Shaping an antibody against a DUF1653 protein

The target is a small protein containing DUF1653, a domain of unknown function. The site is mostly helical, with exposed hydrophobic side chains among charged ones, bordered by strands and loops that carry lysines.

Target: MDDARIKAQKDAQGWASVMAGNVYRHFKGGLYVVQGVAVHSETAELLVIYTSKDDPRKMWARPLEMFVSSVDKKKYPRAKQKKRFEKVKAVRNE

Starting antibody Fv: VH: QVQLLESGGGLVQPGGSLRLSCAASGFSDSLLPYSWVRQAPGKGLEWVSGIRDVSDSEYYADSVKGRFTISRDNSKNTLYLQMNSLRAEDTAVYYCARLAYHFKKGRYTIYWGQGTLVTVSS VL: QSVLTQPPSASGTPGQRVTISCSGSSSDIEHYDISWYQQLPGTAPKLLIYKDDDRPSGVPDRFSGSKSGTSASLAISGLQSEDEADYYCSAFEFVNPPRVFGGGTKLTVL

Every structure and binding effect here comes from computation, not experiment. Numbering runs sequentially along each chain. Antibody residues are marked VH or VL, and unmarked residues are the target's. Each design builds on the best so far, the incumbent.

We begin with VH Ser30→Tyr/Gly106→Phe. The serine makes a backbone hydrogen bond with Lys83, and the glycine just grazes Asp11. Set against the starting antibody, this variant is a stronger predicted binder and becomes the incumbent. VH Tyr30 rests on Trp15 and Val68, while VH Phe106 covers Ala8, Asp11, Ala44 and Leu46. Burying more nonpolar surface probably outweighs the few contacts lost, though neither ring can take sole credit.

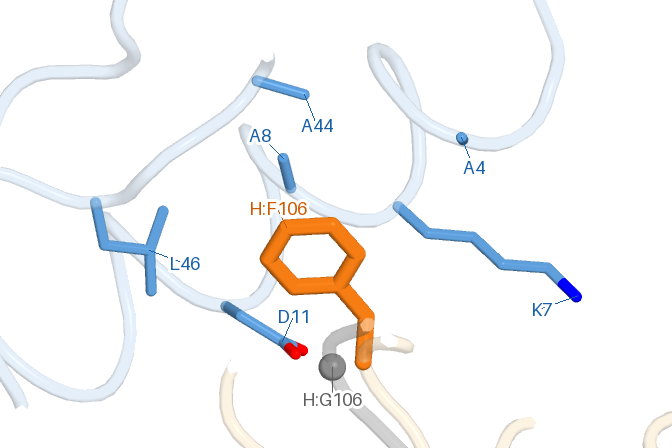
VH Gly106→Phe, with the old residue gray, the new one orange, and target residues including Ala8, Asp11, Ala44 and Leu46 blue. Dashes in these pictures mark polar contacts in a single prediction; the discussion ignores those that don't recur across predictions.

Consider VH Phe103→Arg, replacing a ring that lies against Trp15, Leu64, Glu65 and Val68. Predicted affinity is sharply lowered, and no reliable bound structure emerges. Arginine could in principle pair with Glu65, but the rest of this patch is hydrophobic and likely resists burying a charge.

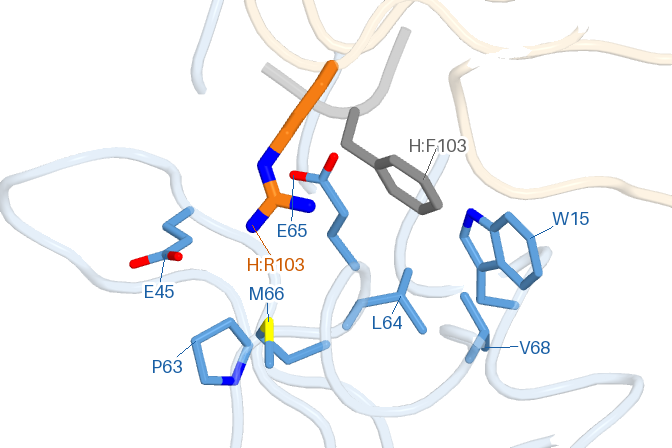
VH Phe103→Arg, laid onto the incumbent's pose, near Trp15, Leu64, Glu65 and Val68.

VH Asp53→Lys reverses the charge of a residue with no stable target contact in the incumbent. If it goes ahead, the incumbent is expected to remain by far the better binder. The variant cannot be placed with confidence. The aspartate pairs with Lys83 in the starting antibody, so repulsion is a plausible cause.

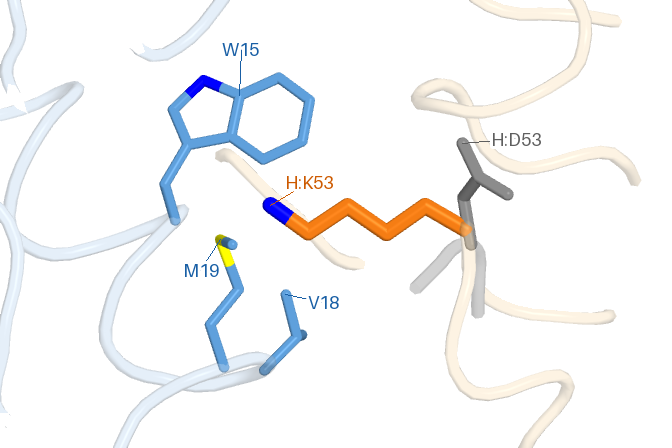
VH Asp53→Lys, laid onto the incumbent's pose, with Trp15, Val18 and Met19.

VH Arg52→Ala/VL Asp33→Gly trims an arginine that leans on Val18 and an aspartate that pairs with Lys10. Predicted affinity comes out about even, and the incumbent stays. Neither replacement keeps hold of the target, and the salt bridge from VL Asp54 to Lys7 also goes. These contacts may be worth little, or the two changes may offset each other.

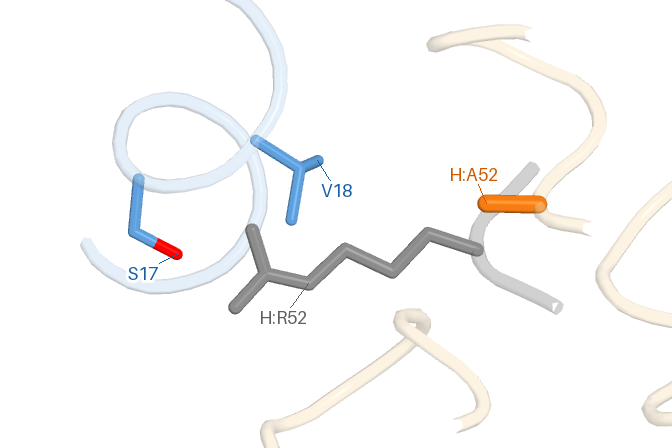
VH Arg52→Ala beside Ser17 and Val18.

VH Phe103→Met swaps the ring on Trp15, Leu64, Glu65 and Val68 for a flexible chain. This variant is a much weaker predicted binder, with no dependable pose. Methionine is nonpolar, so arginine's charge is probably only part of the earlier problem. The patch seems to need a broad, flat hydrophobic face.

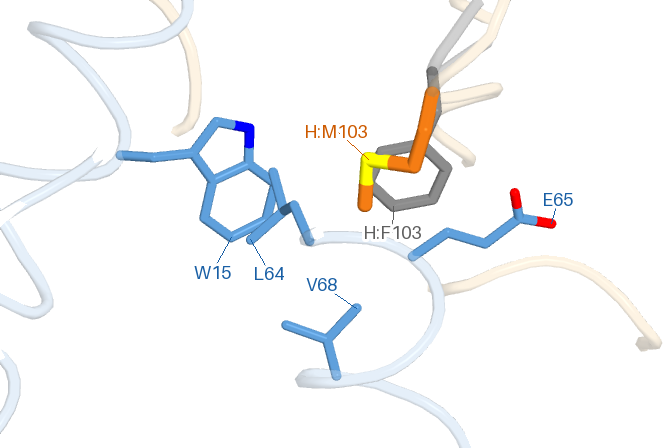
VH Phe103→Met among Trp15, Leu64, Glu65 and Val68.

Take VH Leu32→Ala/VL Phe94→His. The leucine only brushes Trp15, while the phenylalanine sits against both Asp11 and Trp15. Computed affinity is greatly lowered, and the binding geometry becomes uncertain. Both changes remove hydrophobic surface around the tryptophan, so either could be responsible.

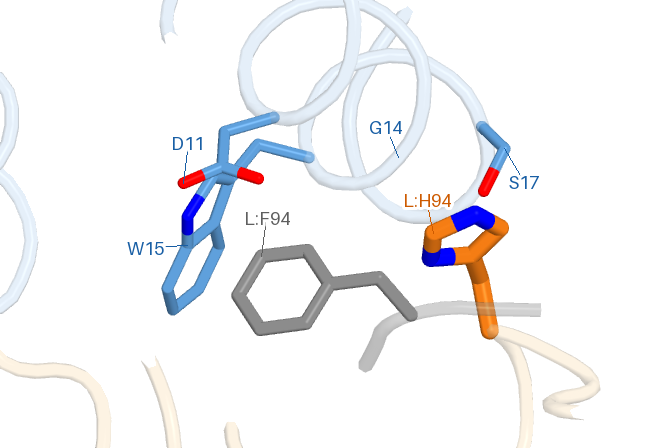
VL Phe94→His, laid onto the incumbent's pose, near Asp11, Gly14 and Trp15.

VL Phe94→Tyr adds just a hydroxyl to that ring on Asp11 and Trp15. With this change, the incumbent is predicted to remain much the better binder. There is no trustworthy pose to explain why, but the ring may fit too closely against the helix to accommodate a polar tip.

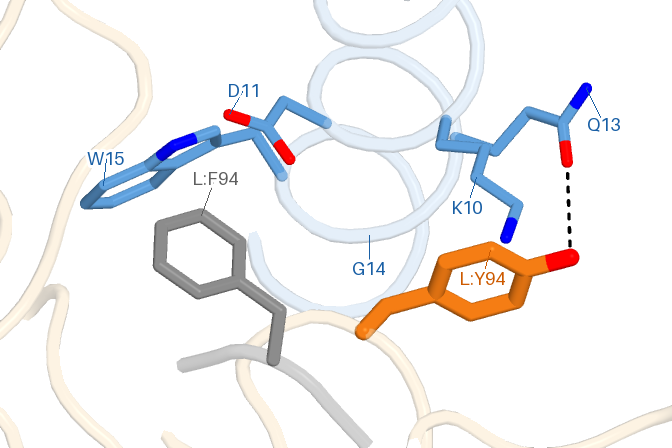
VL Phe94→Tyr with Lys10, Asp11, Gln13, Gly14 and Trp15.

VH Tyr30→Arg/Val54→Thr/Tyr101→Thr alters three neighbors of Trp15. VH Tyr30 also touches Val68, and VH Tyr101 packs against and hydrogen bonds to Asp11. VH Val54 meets Val18, Met19 and Val68 and makes a backbone hydrogen bond with Tyr24. Modelled affinity comes out far behind, without a convincing complex. Losing two rings and adding polarity likely disrupts the hydrophobic center, though the blame cannot be divided.

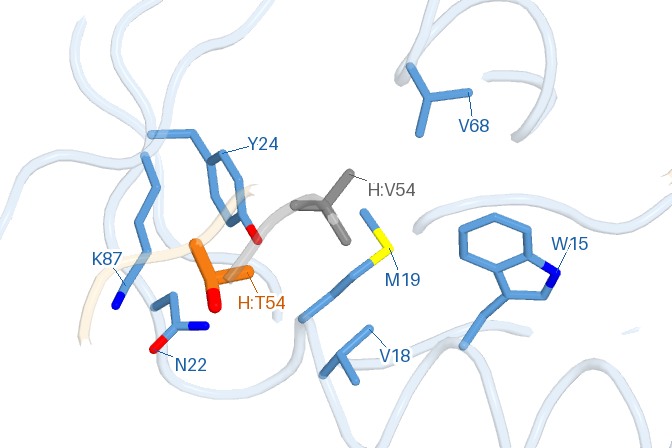
VH Val54→Thr, laid onto the incumbent's pose, near Trp15, Val18, Met19, Tyr24 and Val68.

In VL Asp52→Asn/Phe94→Asp, the original aspartate hardly reaches Lys10, and the ring is again the one on Asp11 and Trp15. The variant is a far weaker predicted binder and finds no settled pose. Trading that ring for a negative charge near Asp11 is the likelier cause, although the accompanying change is never tested alone.

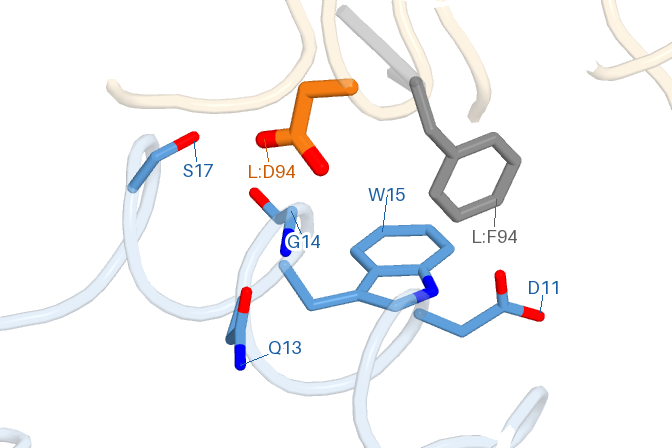
VL Phe94→Asp, laid onto the incumbent's pose, near Asp11, Gly14 and Trp15.

Now consider VH Arg52→Leu, at the position touching Val18. Predicted affinity is raised, and this design becomes the incumbent. Leucine keeps the Val18 contact that alanine gives up, although VH Ser55 loses its backbone hydrogen bond with Lys87. A medium-sized hydrophobic side chain probably covers the valine without the cost of partly burying a charge.

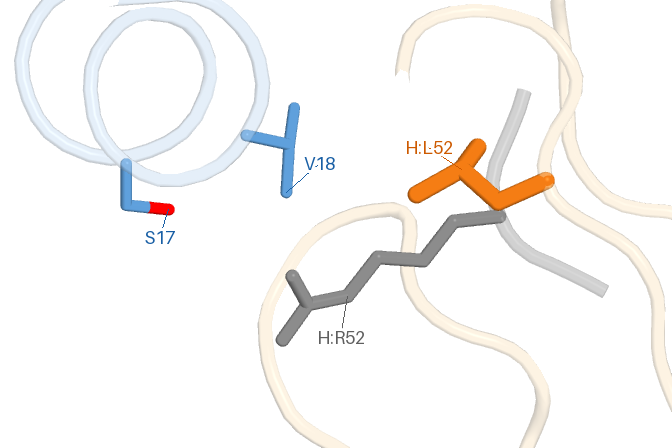
VH Arg52→Leu beside Ser17 and Val18.

VL Phe94→Leu replaces a ring that now contacts Asp11, Gly14 and Trp15. If this change is made, the incumbent is expected to stay the better binder. Leucine holds Asp11 and Trp15 but misses Gly14, and hydrogen bonds gained from VH Asp29 to Ser70 and VH Ser55 to Lys87 do not compensate. The loss is milder than with polar replacements, suggesting that leucine supplies the right chemistry but too little surface.

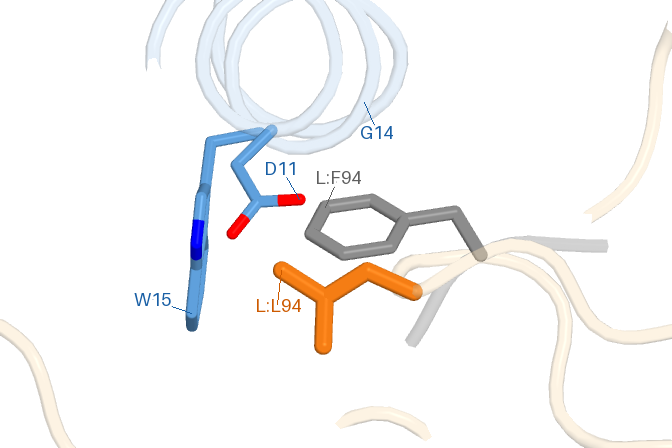
VL Phe94→Leu against Asp11, Gly14 and Trp15.

Next is VH Phe103→His/Phe106→Tyr/VL Lys51→Arg. The first ring touches Leu64, Glu65 and Val68, the second touches Lys7, Ala8, Ala44 and Leu46, and the lysine pairs with Asp11. Predicted affinity comes out well behind, by a large margin. VH His103 hydrogen bonds to Glu65 but leaves Leu64 and Val68. VH Tyr106 bonds to the Ala44 backbone but leaves Leu46, while VL Arg51 keeps the salt bridge. Together, the changes appear to trade valuable hydrophobic packing for less useful hydrogen bonds.

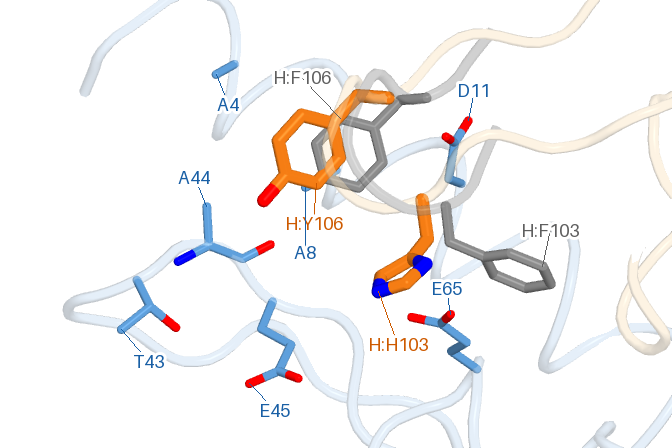
VH Phe106→Tyr and VH Phe103→His with Ala4, Ala8, Ala44 and Glu65.

VH Ser28→Thr/Ser55→Thr/VL Asp54→Glu makes three conservative swaps, and only VH Ser55 has a steady contact beforehand, with Val18. This variant is a stronger predicted binder and takes over as incumbent. VH Thr55 lies against Lys87, and the other two still make no lasting contact. VH Leu32 slips off Trp15 and VH Asp56 off Lys87, so the contacts do not readily explain the gain.

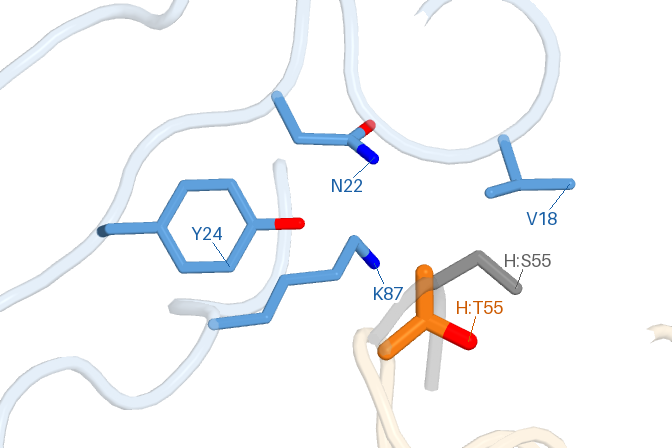
VH Ser55→Thr near Val18, Asn22, Tyr24 and Lys87.

Consider VL Phe94→Leu in this new background, where the ring still meets Asp11, Gly14 and Trp15. Computed affinity is lowered again. Leucine once more misses Gly14, while VH Thr55 picks up Val18 and VL Glu54 pairs with Lys7. The repeat supports a preference for the larger, flatter side chain.

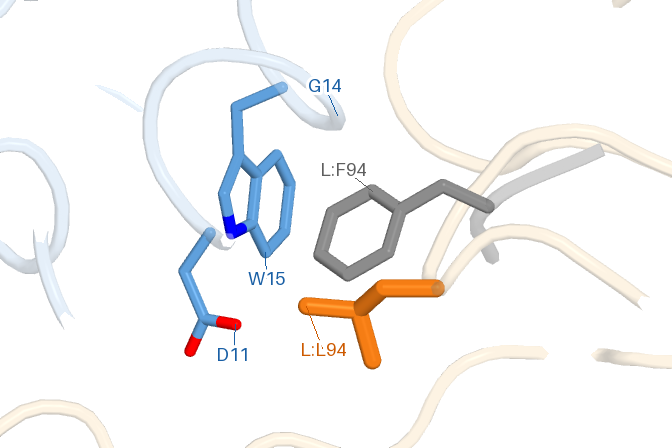
VL Phe94→Leu in the updated antibody, with Asp11, Gly14 and Trp15.

VH Pro33→Leu/Ser57→Asp changes two residues with no steady target contact. With both in place, the incumbent is predicted to be far outperformed, and the changes are kept. VH Asp57 forms a salt bridge with Lys87, while VH Leu33 stays off the target. VH Leu32, Val54 and Thr55 gain contacts with Trp15, Val68 and Val18, respectively, although VL Phe94 loses Gly14. Charge pairing may help, as may a loop freed from proline, but the two are not separated.

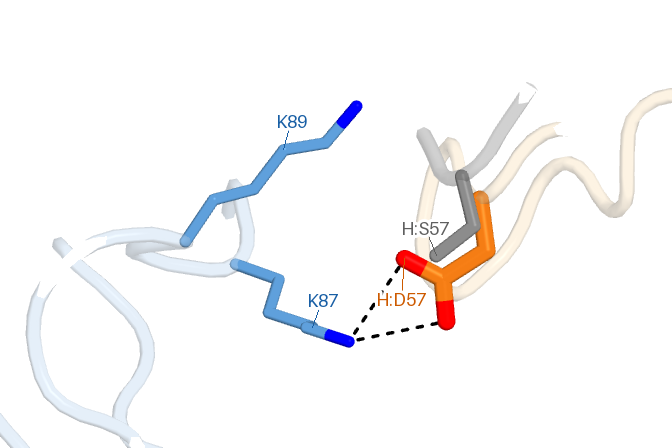
VH Ser57→Asp near Lys87 and Lys89.

That design is the best overall, with a confidently modelled interface and much stronger predicted binding than the start. It carries VH Ser28→Thr/Ser30→Tyr/Pro33→Leu/Arg52→Leu/Ser55→Thr/Ser57→Asp/Gly106→Phe and VL Asp54→Glu.

Its sequence: VH: QVQLLESGGGLVQPGGSLRLSCAASGFTDYLLLYSWVRQAPGKGLEWVSGILDVTDDEYYADSVKGRFTISRDNSKNTLYLQMNSLRAEDTAVYYCARLAYHFKKFRYTIYWGQGTLVTVSS VL: QSVLTQPPSASGTPGQRVTISCSGSSSDIEHYDISWYQQLPGTAPKLLIYKDDERPSGVPDRFSGSKSGTSASLAISGLQSEDEADYYCSAFEFVNPPRVFGGGTKLTVL

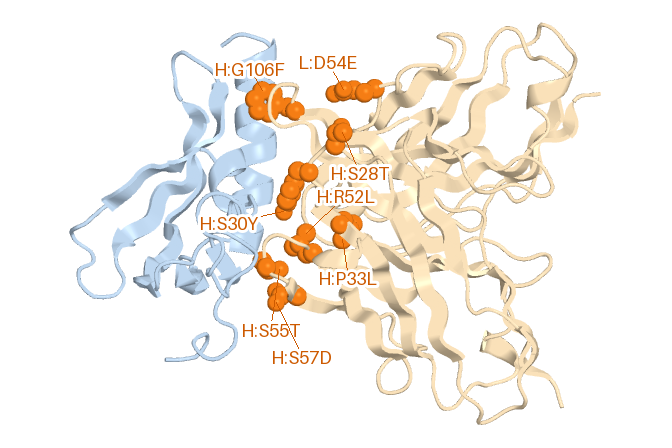
The whole final complex, with the target pale blue, the antibody pale orange and side chains that differ from the start as orange spheres.

For this target, the predictions favor hydrophobic cover around Trp15. The firmest preferences are phenylalanine at VH 103, over Leu64 and Val68, and at VL 94, against Asp11 and Trp15. Leucine suits VH 52, beside Val18. VH Tyr30, Val54 and Tyr101 complete the center, and VH Phe106 reaches Ala8, Ala44 and Leu46, though these four are only tested alongside other changes.

Around that center, the models favor complementary charges: aspartates at VH 53, 56 and 57 facing Lys83, Lys89 and Lys87, and VL Lys51 facing Asp11. They argue against a positive charge at VH 53, against shrinking or adding polarity to the two key phenylalanines, and against giving up hydrophobic packing for an extra hydrogen bond.